Engineer: The surface this antibody Fv covers is mostly helical, with exposed leucines and valines among charged side chains. It belongs to a DUF2089 domain-containing protein from Exiguobacterium.

The target is: MERQDVPAWVLALEQEHLEFIRKFVLSSGSLKDMASAYQVSYPTVRAKLNQLIERIDSVQQEDVEFVNMIKNLVLDERLSLDVAKTIIDSYRKGQAKE

The starting Fv is: VH: QVQLVQSGAEVKKPGASVKVSCKAFGYTFTDYLIHWVRQAPGQGLEWVGWIDPDGGYTRYAQKFQGRVTMTRDTSISTAYMELSRLRSDDTAVYYCARSLSFIFPFLIGYWGQGTMVTVSS VL: DIQMTQSPSSVSASVGDRVTIACQASQSVSDDLNWYQQRPGKAPQLLIYKASTLQSGVPSRFSGSGSGTDFTLTINSLQPEDFATYYCQQHHSIPFTFGGGTKLEIK

The two are predicted to dock like this:
């Protein structure tokens, strides 16, 4: 599977988020069962889920492709890092308004 | 799990060179930058540079330019840092570290366990 | 190079205390600032990135604030595992630079 075939929201997640999703699906969405499995309180599992949902909602495929293009310009020394950071930040602000 | 496993401690004399390795597990090695950061005993952290394992492009802090070489072998998912003409103030723990994510490609996120390099006469 | 100055260099505190650590950059780094925790004999671990975003798995008692040149790490209700050294780091421009560290010790 090529990286471009993987959804952007998956690429934006760390392995512990992906494991959380796997267990959530295997539990048929039962946070009660997940709280038991992780040996933590229900509010703790709820908070982790809400944080995960927010992270997933904030990422789009076009964002990953844009950031990767800017990264490559920095690596090729065609763009300075501080300018690249400014461009990426401005792009993200524009996406957030939509 | 993302894991970076570094080579063992080294003792060197002034003027020698050292090459530290950093083997990556749990992710696609060529997708993320590898940073090198050092820490002298009892002191703070100092960025040495980065390598992009896809293509081998490097960037070094000016202080190390001319003495450091970063390389990689993609067939074994391993990054290397070589520091030449060692002197006593190069004594430090040398860490490799992977960038955090695709959307934060320059942030240092995951660290290896470190490699102690001692330079003494 | 952008110089990062941390204060204080060390703090003595008790479990349950609130601790605040400051980091100042010699020029604006926008919000391109990370905080790392380093326990004795261990590698640093990312706590906070983009000045205020908690890394996954980091307890909510940690928080970061600031932008430009002045940044703060706050630890509410200290736990035994929080006694470590804390570093700020700018990634606005190359070379990346770190603060001198703040050692948090048990009183």
């Amino acid at each position: 599977m090529e990286r471009q075939d993987v959804p952007a929201w998956v690429l934006a997640l760390e392995q512990e988020h992906l494991e959380f999703i796997r267990k959530f699906v295997l539990s048929s969405g039962s946070l009660k069962d997940m709280a038991s499995a992780y040996q933590v309180s229900y509010p703790t599992v709820r908070a982790k889920l809400n944080q995960l949902i927010e992270r997933i909602d904030s990422v789009q495929q076009e964002d990953v492709e844009f950031v990767n293009m800017i990264k490559n310009l920095v690596l090729d020394e065609r763009l300075s890092l501080d300018v690249a950071k400014t461009i990426i930040d401005s792009y993200r602000k524009g996406q957030a308004k939509e | 799990q993302v894991q970076l496993v570094q080579s063992g401690a080294e003792v060197k004399k002034p003027g020698a060179s050292v090459k530290v390795s950093c083997k990556a597990f749990g992710y696609t090695f060529t997708d993320y930058l590898i940073h090198w950061v050092r820490q002298a005993p009892g002191q703070g952290l100092e960025w040495v540079g980065w390598i992009d394992p896809d293509g081998g492009y490097t960037r070094y802090a000016q202080k190390f330019q001319g003495r450091v070489t970063m390389t990689r072998d993609t067939s074994i998912s391993t990054a290397y840092m070589e520091l030449s003409r060692l002197r006593s103030d190069d004594t430090a723990v040398y860490y490799c570290a992977r960038s955090l994510s695709f959307i934060f490609p320059f942030l240092i996120g995951y660290w290896g366990q470190g490699t102690m390099v001692t330079v003494s006469s | 190079d952008i110089q990062m100055t941390q204060s204080p260099s060390s703090v003595s505190a008790s479990v349950g205390d609130r601790v605040t650590i400051a980091c100042q950059a010699s020029q604006s780094v926008s919000d391109d600032l990370n905080w790392y925790q380093q326990r004795p004999g261990k590698a640093p671990q990312l706590l906070i990135y983009k000045a205020s975003t908690l890394q996954s798995g980091v307890p909510s008692r940690f928080s970061g604030s600031g932008s430009g040149t002045d940044f703060t790490l706050t630890i509410n209700s200290l736990q035994p595992e929080d006694f470590a050294t804390y570093y700020c780091q700018q990634h606005h421009s190359i070379p990346f630079t770190f603060g001198g560290g703040t050692k948090l010790e048990i009183k």

HC and LC mark the binder's heavy and light chains, each numbered sequentially rather than by an antibody scheme.

Analyst: The structures and outcomes I describe are all predictions, and real binding may differ.

Engineer: What does HC F102L do? That CDR-H3 phenylalanine lies against target R3 and L11.

Analyst: It outperforms the start in silico and is kept. The leucine settles against target V64, while HC Y110 loses its hydrogen bond to target E14. A smaller, flexible hydrophobe probably fits here better than a ring.

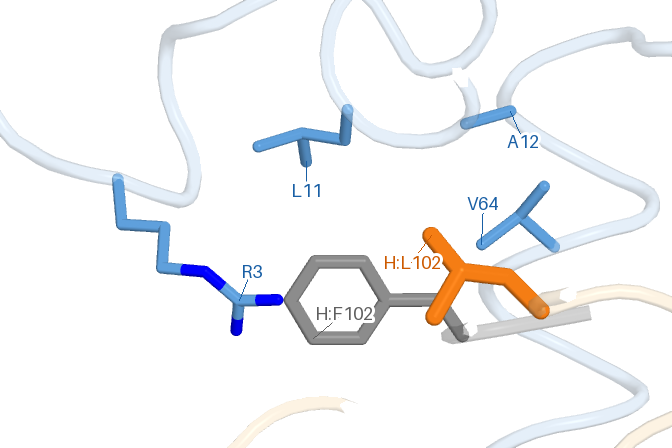
HC F102L near target R3, L11, A12 and V64, with the old side chain gray, the new one orange and target residues blue. Only one of the repeated predictions is pictured each time, with dashes for its possible hydrogen bonds; the text follows the consensus of the predictions, so the two can differ.

Engineer: On top of that, HC D31S+F104E? The aspartate now only grazes target K71, and the phenylalanine rests on target R92.

Analyst: This candidate outperforms the best design so far, and both substitutions carry forward. HC E104 forms a salt bridge with R92, the serine brushes target L11 and K71, and HC L33 gains contact with K71. Giving the arginine an opposite charge is a plausible reason, though neither substitution is isolated.

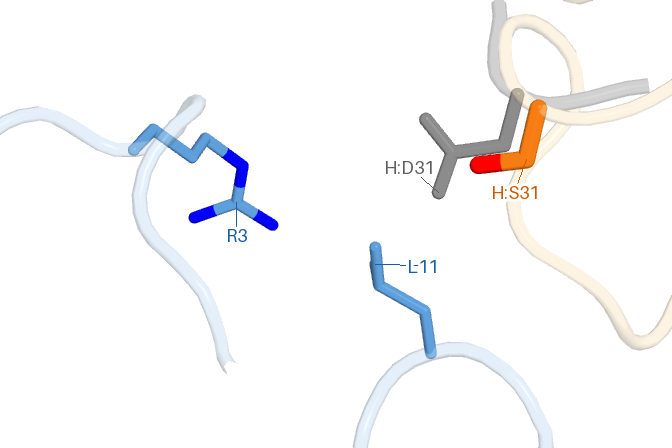
HC D31S with target R3 and L11.

Engineer: What about HC D52N + LC K50S? The aspartate contacts target L75, and the lysine pairs with target D89 while sitting near the positive R92.

Analyst: The pair underperforms in silico. The asparagine still meets L75, but the serine has no lasting contact with the target. Losing the long, positive side chain near D89 may be the cost, although the asparagine could contribute.

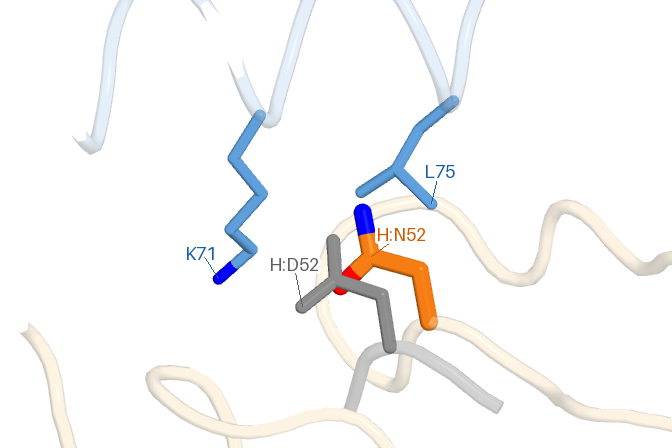
HC D52N beside target K71 and L75.

Engineer: And HC Y27H + LC H92L? The tyrosine skims target Q15. LC H92 leans on target D82, and their backbones share a hydrogen bond.

Analyst: The result is about even, and ties are not carried forward. HC H27 makes no steady contact, while the leucine keeps both interactions with D82. A backbone bond can survive a change of side chain, which may explain the tolerance.

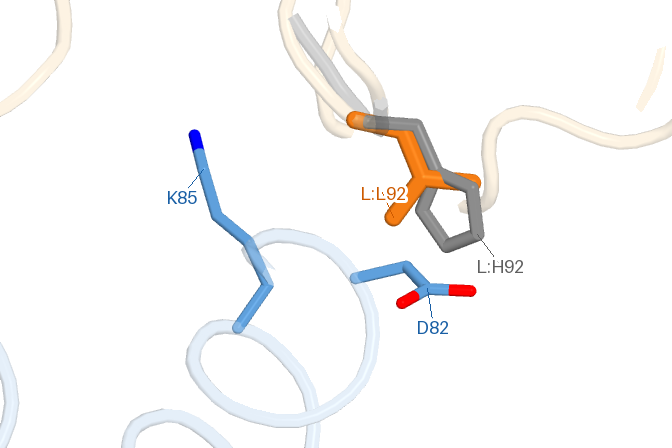
LC H92L with target D82 and K85.

Engineer: How does HC D52F fare, replacing the aspartate against target L75?

Analyst: Much like the best design so far. The ring reaches target K71 as well as L75, and HC S31 gains a hydrogen bond to target R3, but HC L33 loses K71. The gains and loss may cancel.

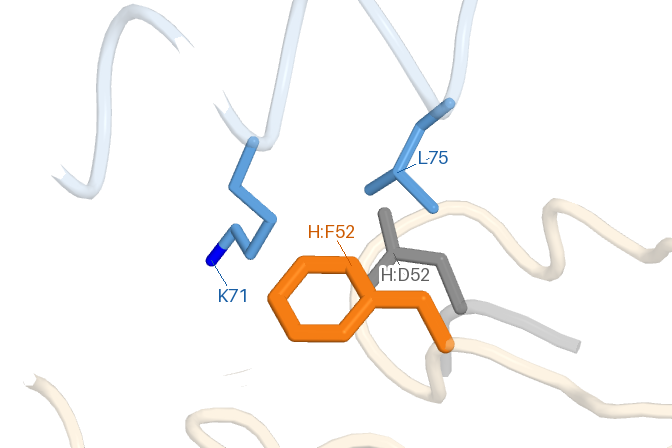
HC D52F next to target K71 and L75.

Engineer: HC G26I puts a side chain on a glycine that lightly touches target E14 and Q15. What follows?

Analyst: No appreciable change. The isoleucine finds no stable partner, so its bulk probably goes unused at this edge of the interface.

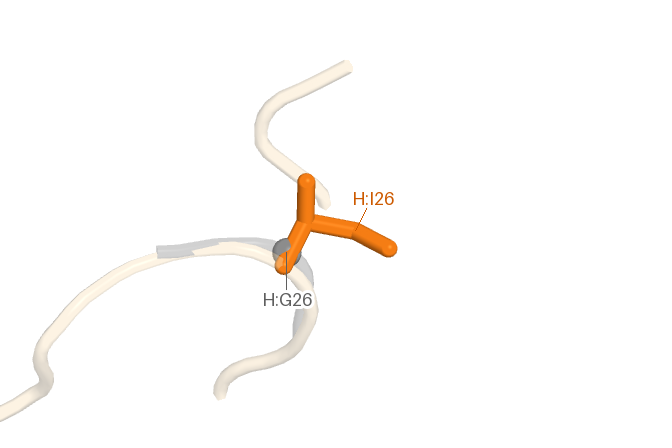
HC G26I, with the old binder laid onto the new pose and no target residue close enough to draw.

Engineer: Consider HC F106W + LC H92Y. The phenylalanine sits among target K71, V74, L81 and K85, and the histidine holds target D82.

Analyst: That candidate underperforms in silico. Tryptophan keeps those neighbors and adds target I88, but HC L33 loses K71, and the tyrosine touches D82 without the backbone bond. The larger rings may shift the loops, and either could be responsible.

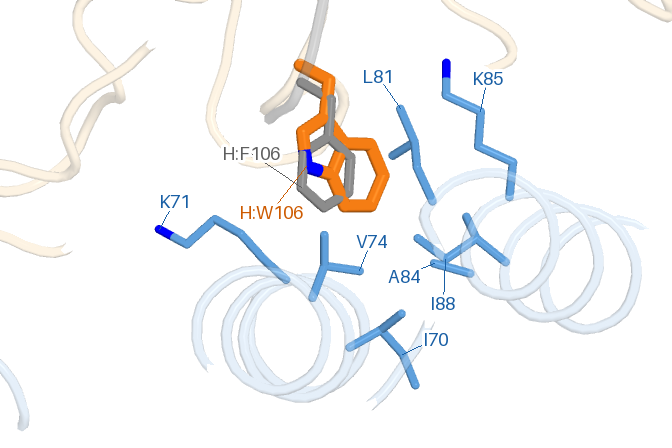
HC F106W among target K71, V74, L81, K85 and I88.

Engineer: What of HC Y32F, where the tyrosine just reaches target L11 and A12?

Analyst: It comes out level. Phenylalanine still grazes L11, the HC Q1 backbone bonds to target E14, and HC L33 slips off target K71. The hydroxyl seems to contribute little.

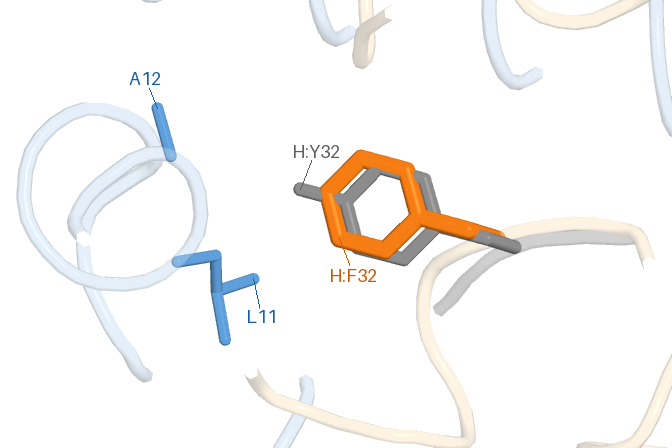
HC Y32F near target L11 and A12.

Engineer: LC H92G removes the side chain lying on target D82. How does that compare?

Analyst: About the same again. Glycine loses the backbone bond and only brushes target L81, D82 and K85, while the HC V2 backbone bonds to target E14. The hold on D82 looks dispensable, so its weakening alone is unlikely to explain the tryptophan and tyrosine candidate.

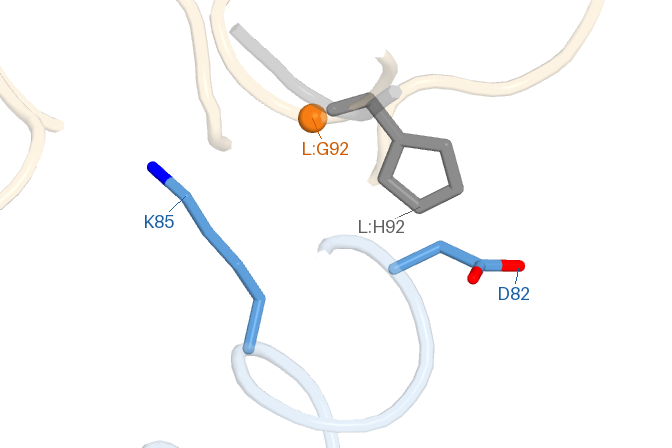
LC H92G beside target D82 and K85.

Engineer: And HC G26H+Y27L? Both residues faintly contact target Q15, and the glycine also E14.

Analyst: They match the best design so far. Histidine skims E14, and leucine skims target L13, E14, Q15 and L18. Trading one set of glancing contacts for another apparently matters little.

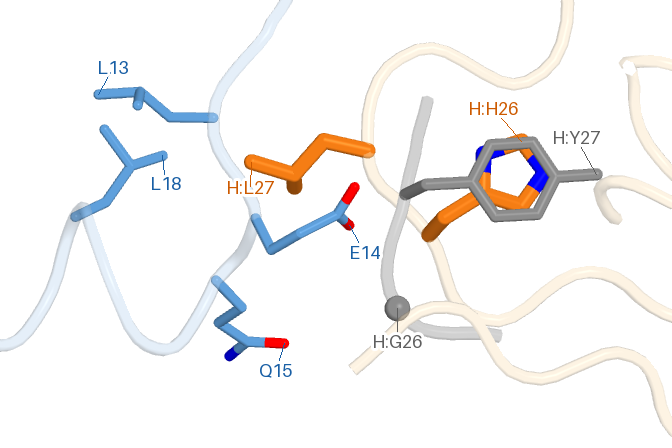
HC G26H+Y27L with target L13, E14, Q15 and L18.

Engineer: How about HC Y32W + LC D32E? The tyrosine grazes target L11 and A12, and the aspartate forms a salt bridge with target K85, close to D89.

Analyst: In silico, this one underperforms. Tryptophan makes the same light contacts, while glutamate stays against K85 but loses the salt bridge and remains near the negative D89. Its extra carbon may spoil the pairing geometry, though the tryptophan's bulk cannot be excluded.

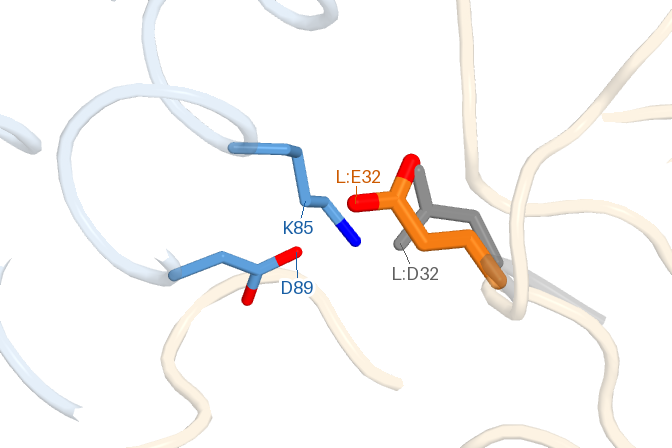
LC D32E with target K85 and D89.

Engineer: What happens with HC E104F+F106L? The glutamate pairs with target R92, and the phenylalanine contacts target K71, V74, L81 and K85.

Analyst: It underperforms by a wide margin. The binder cannot be placed reliably, so there are no new contacts to read. Earlier designs dock with HC F104, which casts suspicion on shrinking HC F106, alone or combined with losing the salt bridge.

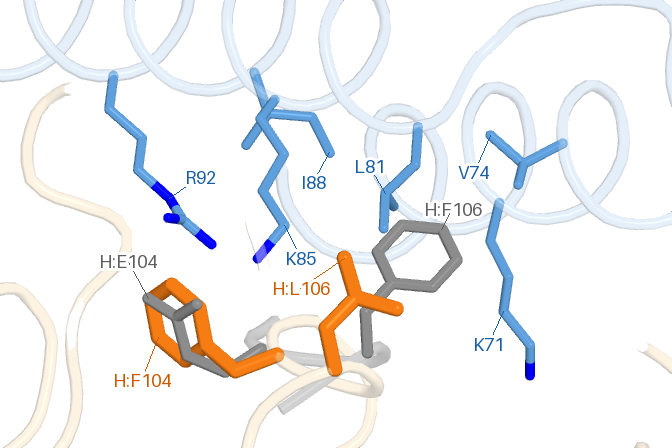
HC E104F+F106L laid onto the earlier design's pose, with target K71, V74, L81, K85, I88 and R92.

Engineer: And LC H92W, replacing the histidine on target D82?

Analyst: Essentially a tie. Tryptophan retains both D82 interactions and adds contact with target K85. With glycine and tryptophan faring alike, side-chain size seems unimportant here.

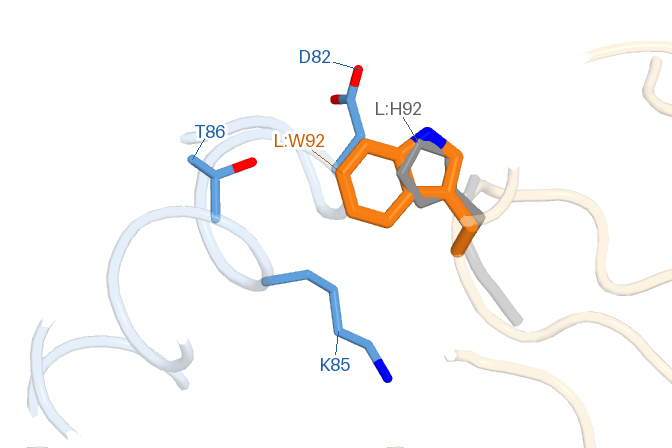
LC H92W near target D82, K85 and T86.

Engineer: HC L33Y changes a CDR-H1 leucine that nestles against target K71 and L75. What is predicted?

Analyst: The candidate underperforms. Tyrosine keeps both contacts, but HC W50 comes away from L75 and HC R59 no longer lies against target E77. The bigger side chain probably crowds its CDR-H2 neighbors.

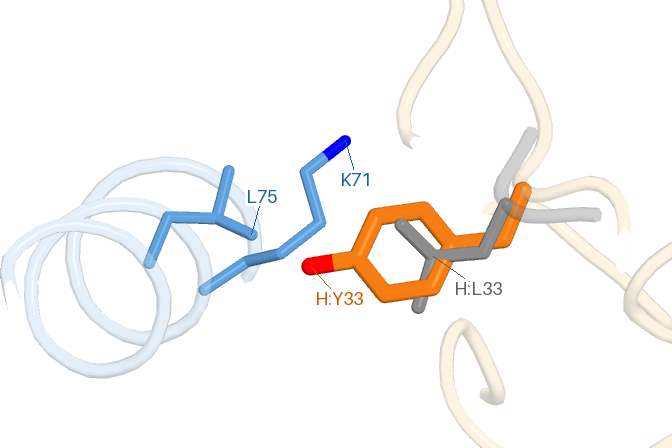
HC L33Y against target K71 and L75.

Engineer: What about LC K50R+I94H? The lysine pairs with target D89, and the isoleucine touches target L81.

Analyst: Neither gain nor loss overall. Histidine keeps L81, while arginine loses the salt bridge and stays near target R92. HC R59 also loses its bond to the backbone of target V74. The contacts don't explain why these losses are tolerated.

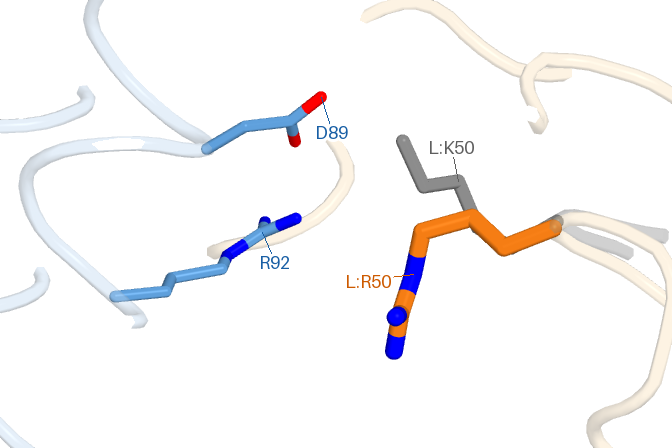
LC K50R with target D89 and R92.

Engineer: Take HC Y57R + LC H91D. The tyrosine has slight contact with target L75, and the histidine hydrogen-bonds to target K85.

Analyst: Together they outperform the best design so far in silico, and both are kept. The arginine lies along L75, hydrogen-bonds to target N72 and forms a salt bridge with target D76. The aspartate keeps the backbone bond to K85 and adds a salt bridge, although HC F106 loses contact with that lysine. Complementary charges likely help, but the credit cannot be divided.

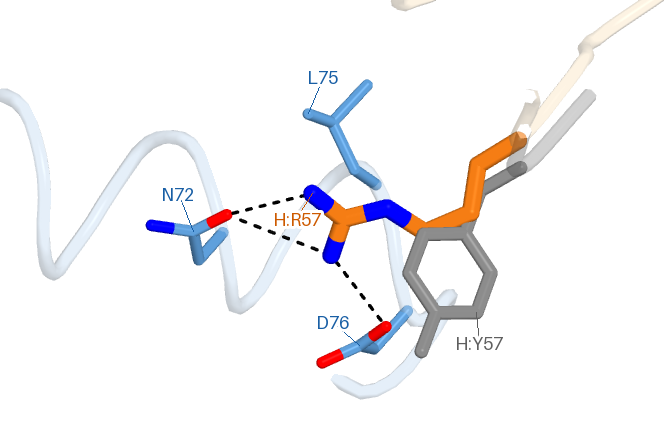
HC Y57R with target N72, L75 and D76.

Engineer: From that design, HC W50D+E104W? The existing tryptophan covers target V74 and L75, and the glutamate pairs with target R92.

Analyst: This combination underperforms. HC D50 has no steady contact, and HC W104 rests on R92 without a salt bridge. HC L33 loses target K71 and L75, though HC D52 gains a salt bridge to K71. Uncovering the hydrophobic patch and removing the R92 charge pair could both hurt.

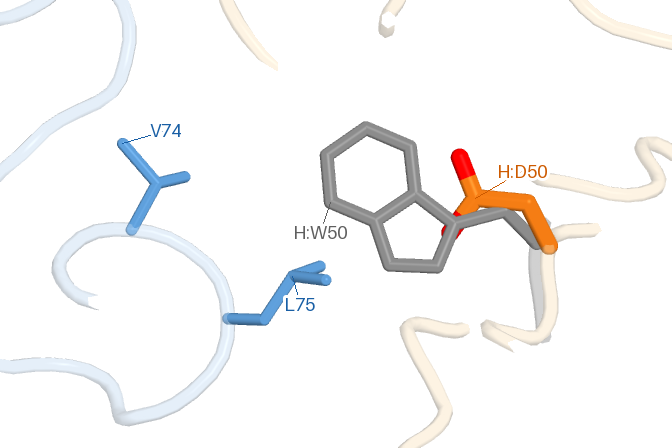
HC W50D near target V74 and L75.

Engineer: And HC L102V + LC K50R? The leucine now contacts target L11, A12 and V64, and the lysine pairs with target D89.

Analyst: The outcome is roughly unchanged. Valine keeps only V64, and arginine again gives up the salt bridge. This suggests that an aliphatic contact with V64 may suffice, and that the D89 pairing is not essential.

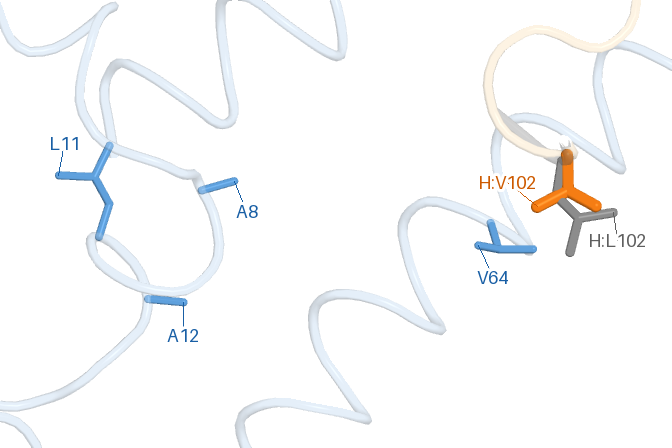
HC L102V among target A8, L11, A12 and V64.

Engineer: Which design ranks highest overall?

Analyst: The one carrying HC D31S+Y57R+F102L+F104E and LC H91D. It far outperforms the start in silico, with moderate confidence in its predicted interface.

Its sequence is: VH: QVQLVQSGAEVKKPGASVKVSCKAFGYTFTSYLIHWVRQAPGQGLEWVGWIDPDGGRTRYAQKFQGRVTMTRDTSISTAYMELSRLRSDDTAVYYCARSLSLIEPFLIGYWGQGTMVTVSS VL: DIQMTQSPSSVSASVGDRVTIACQASQSVSDDLNWYQQRPGKAPQLLIYKASTLQSGVPSRFSGSGSGTDFTLTINSLQPEDFATYYCQQDHSIPFTFGGGTKLEIK

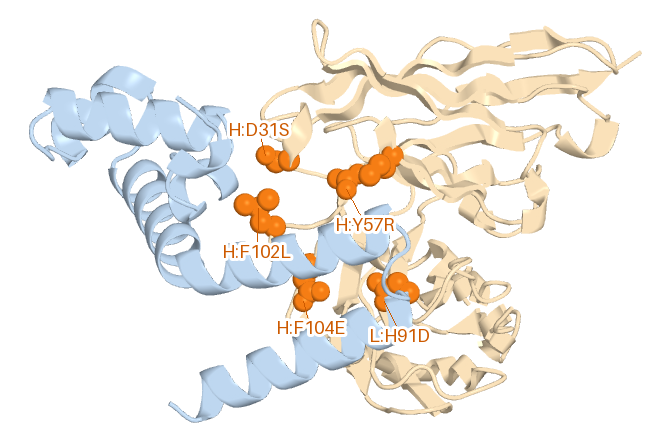
The whole final complex, with the target pale blue, the binder pale orange and side chains that differ from the start as orange spheres.

Engineer: What does this target want from a binder?

Analyst: The predictions favor a hydrophobic center with well-matched side-chain sizes. HC L33, W50 and F106 cover the patch formed by target K71, V74, L75 and L81, and a modest aliphatic residue at HC 102 meets target V64. Around that center they favor opposite charges: HC E104 for target R92, HC R57 for target D76, and aspartates at LC 32 and 91 for target K85. That evidence comes from paired substitutions, so individual contributions remain inferred.

They disfavor tyrosine at HC 33 and, less certainly, resizing HC F106, making HC 50 acidic, lengthening LC D32 or cutting LC K50 down to serine. HC 26, HC 27 and LC 92 accept varied side chains without benefit, so added contact alone is not expected to strengthen binding.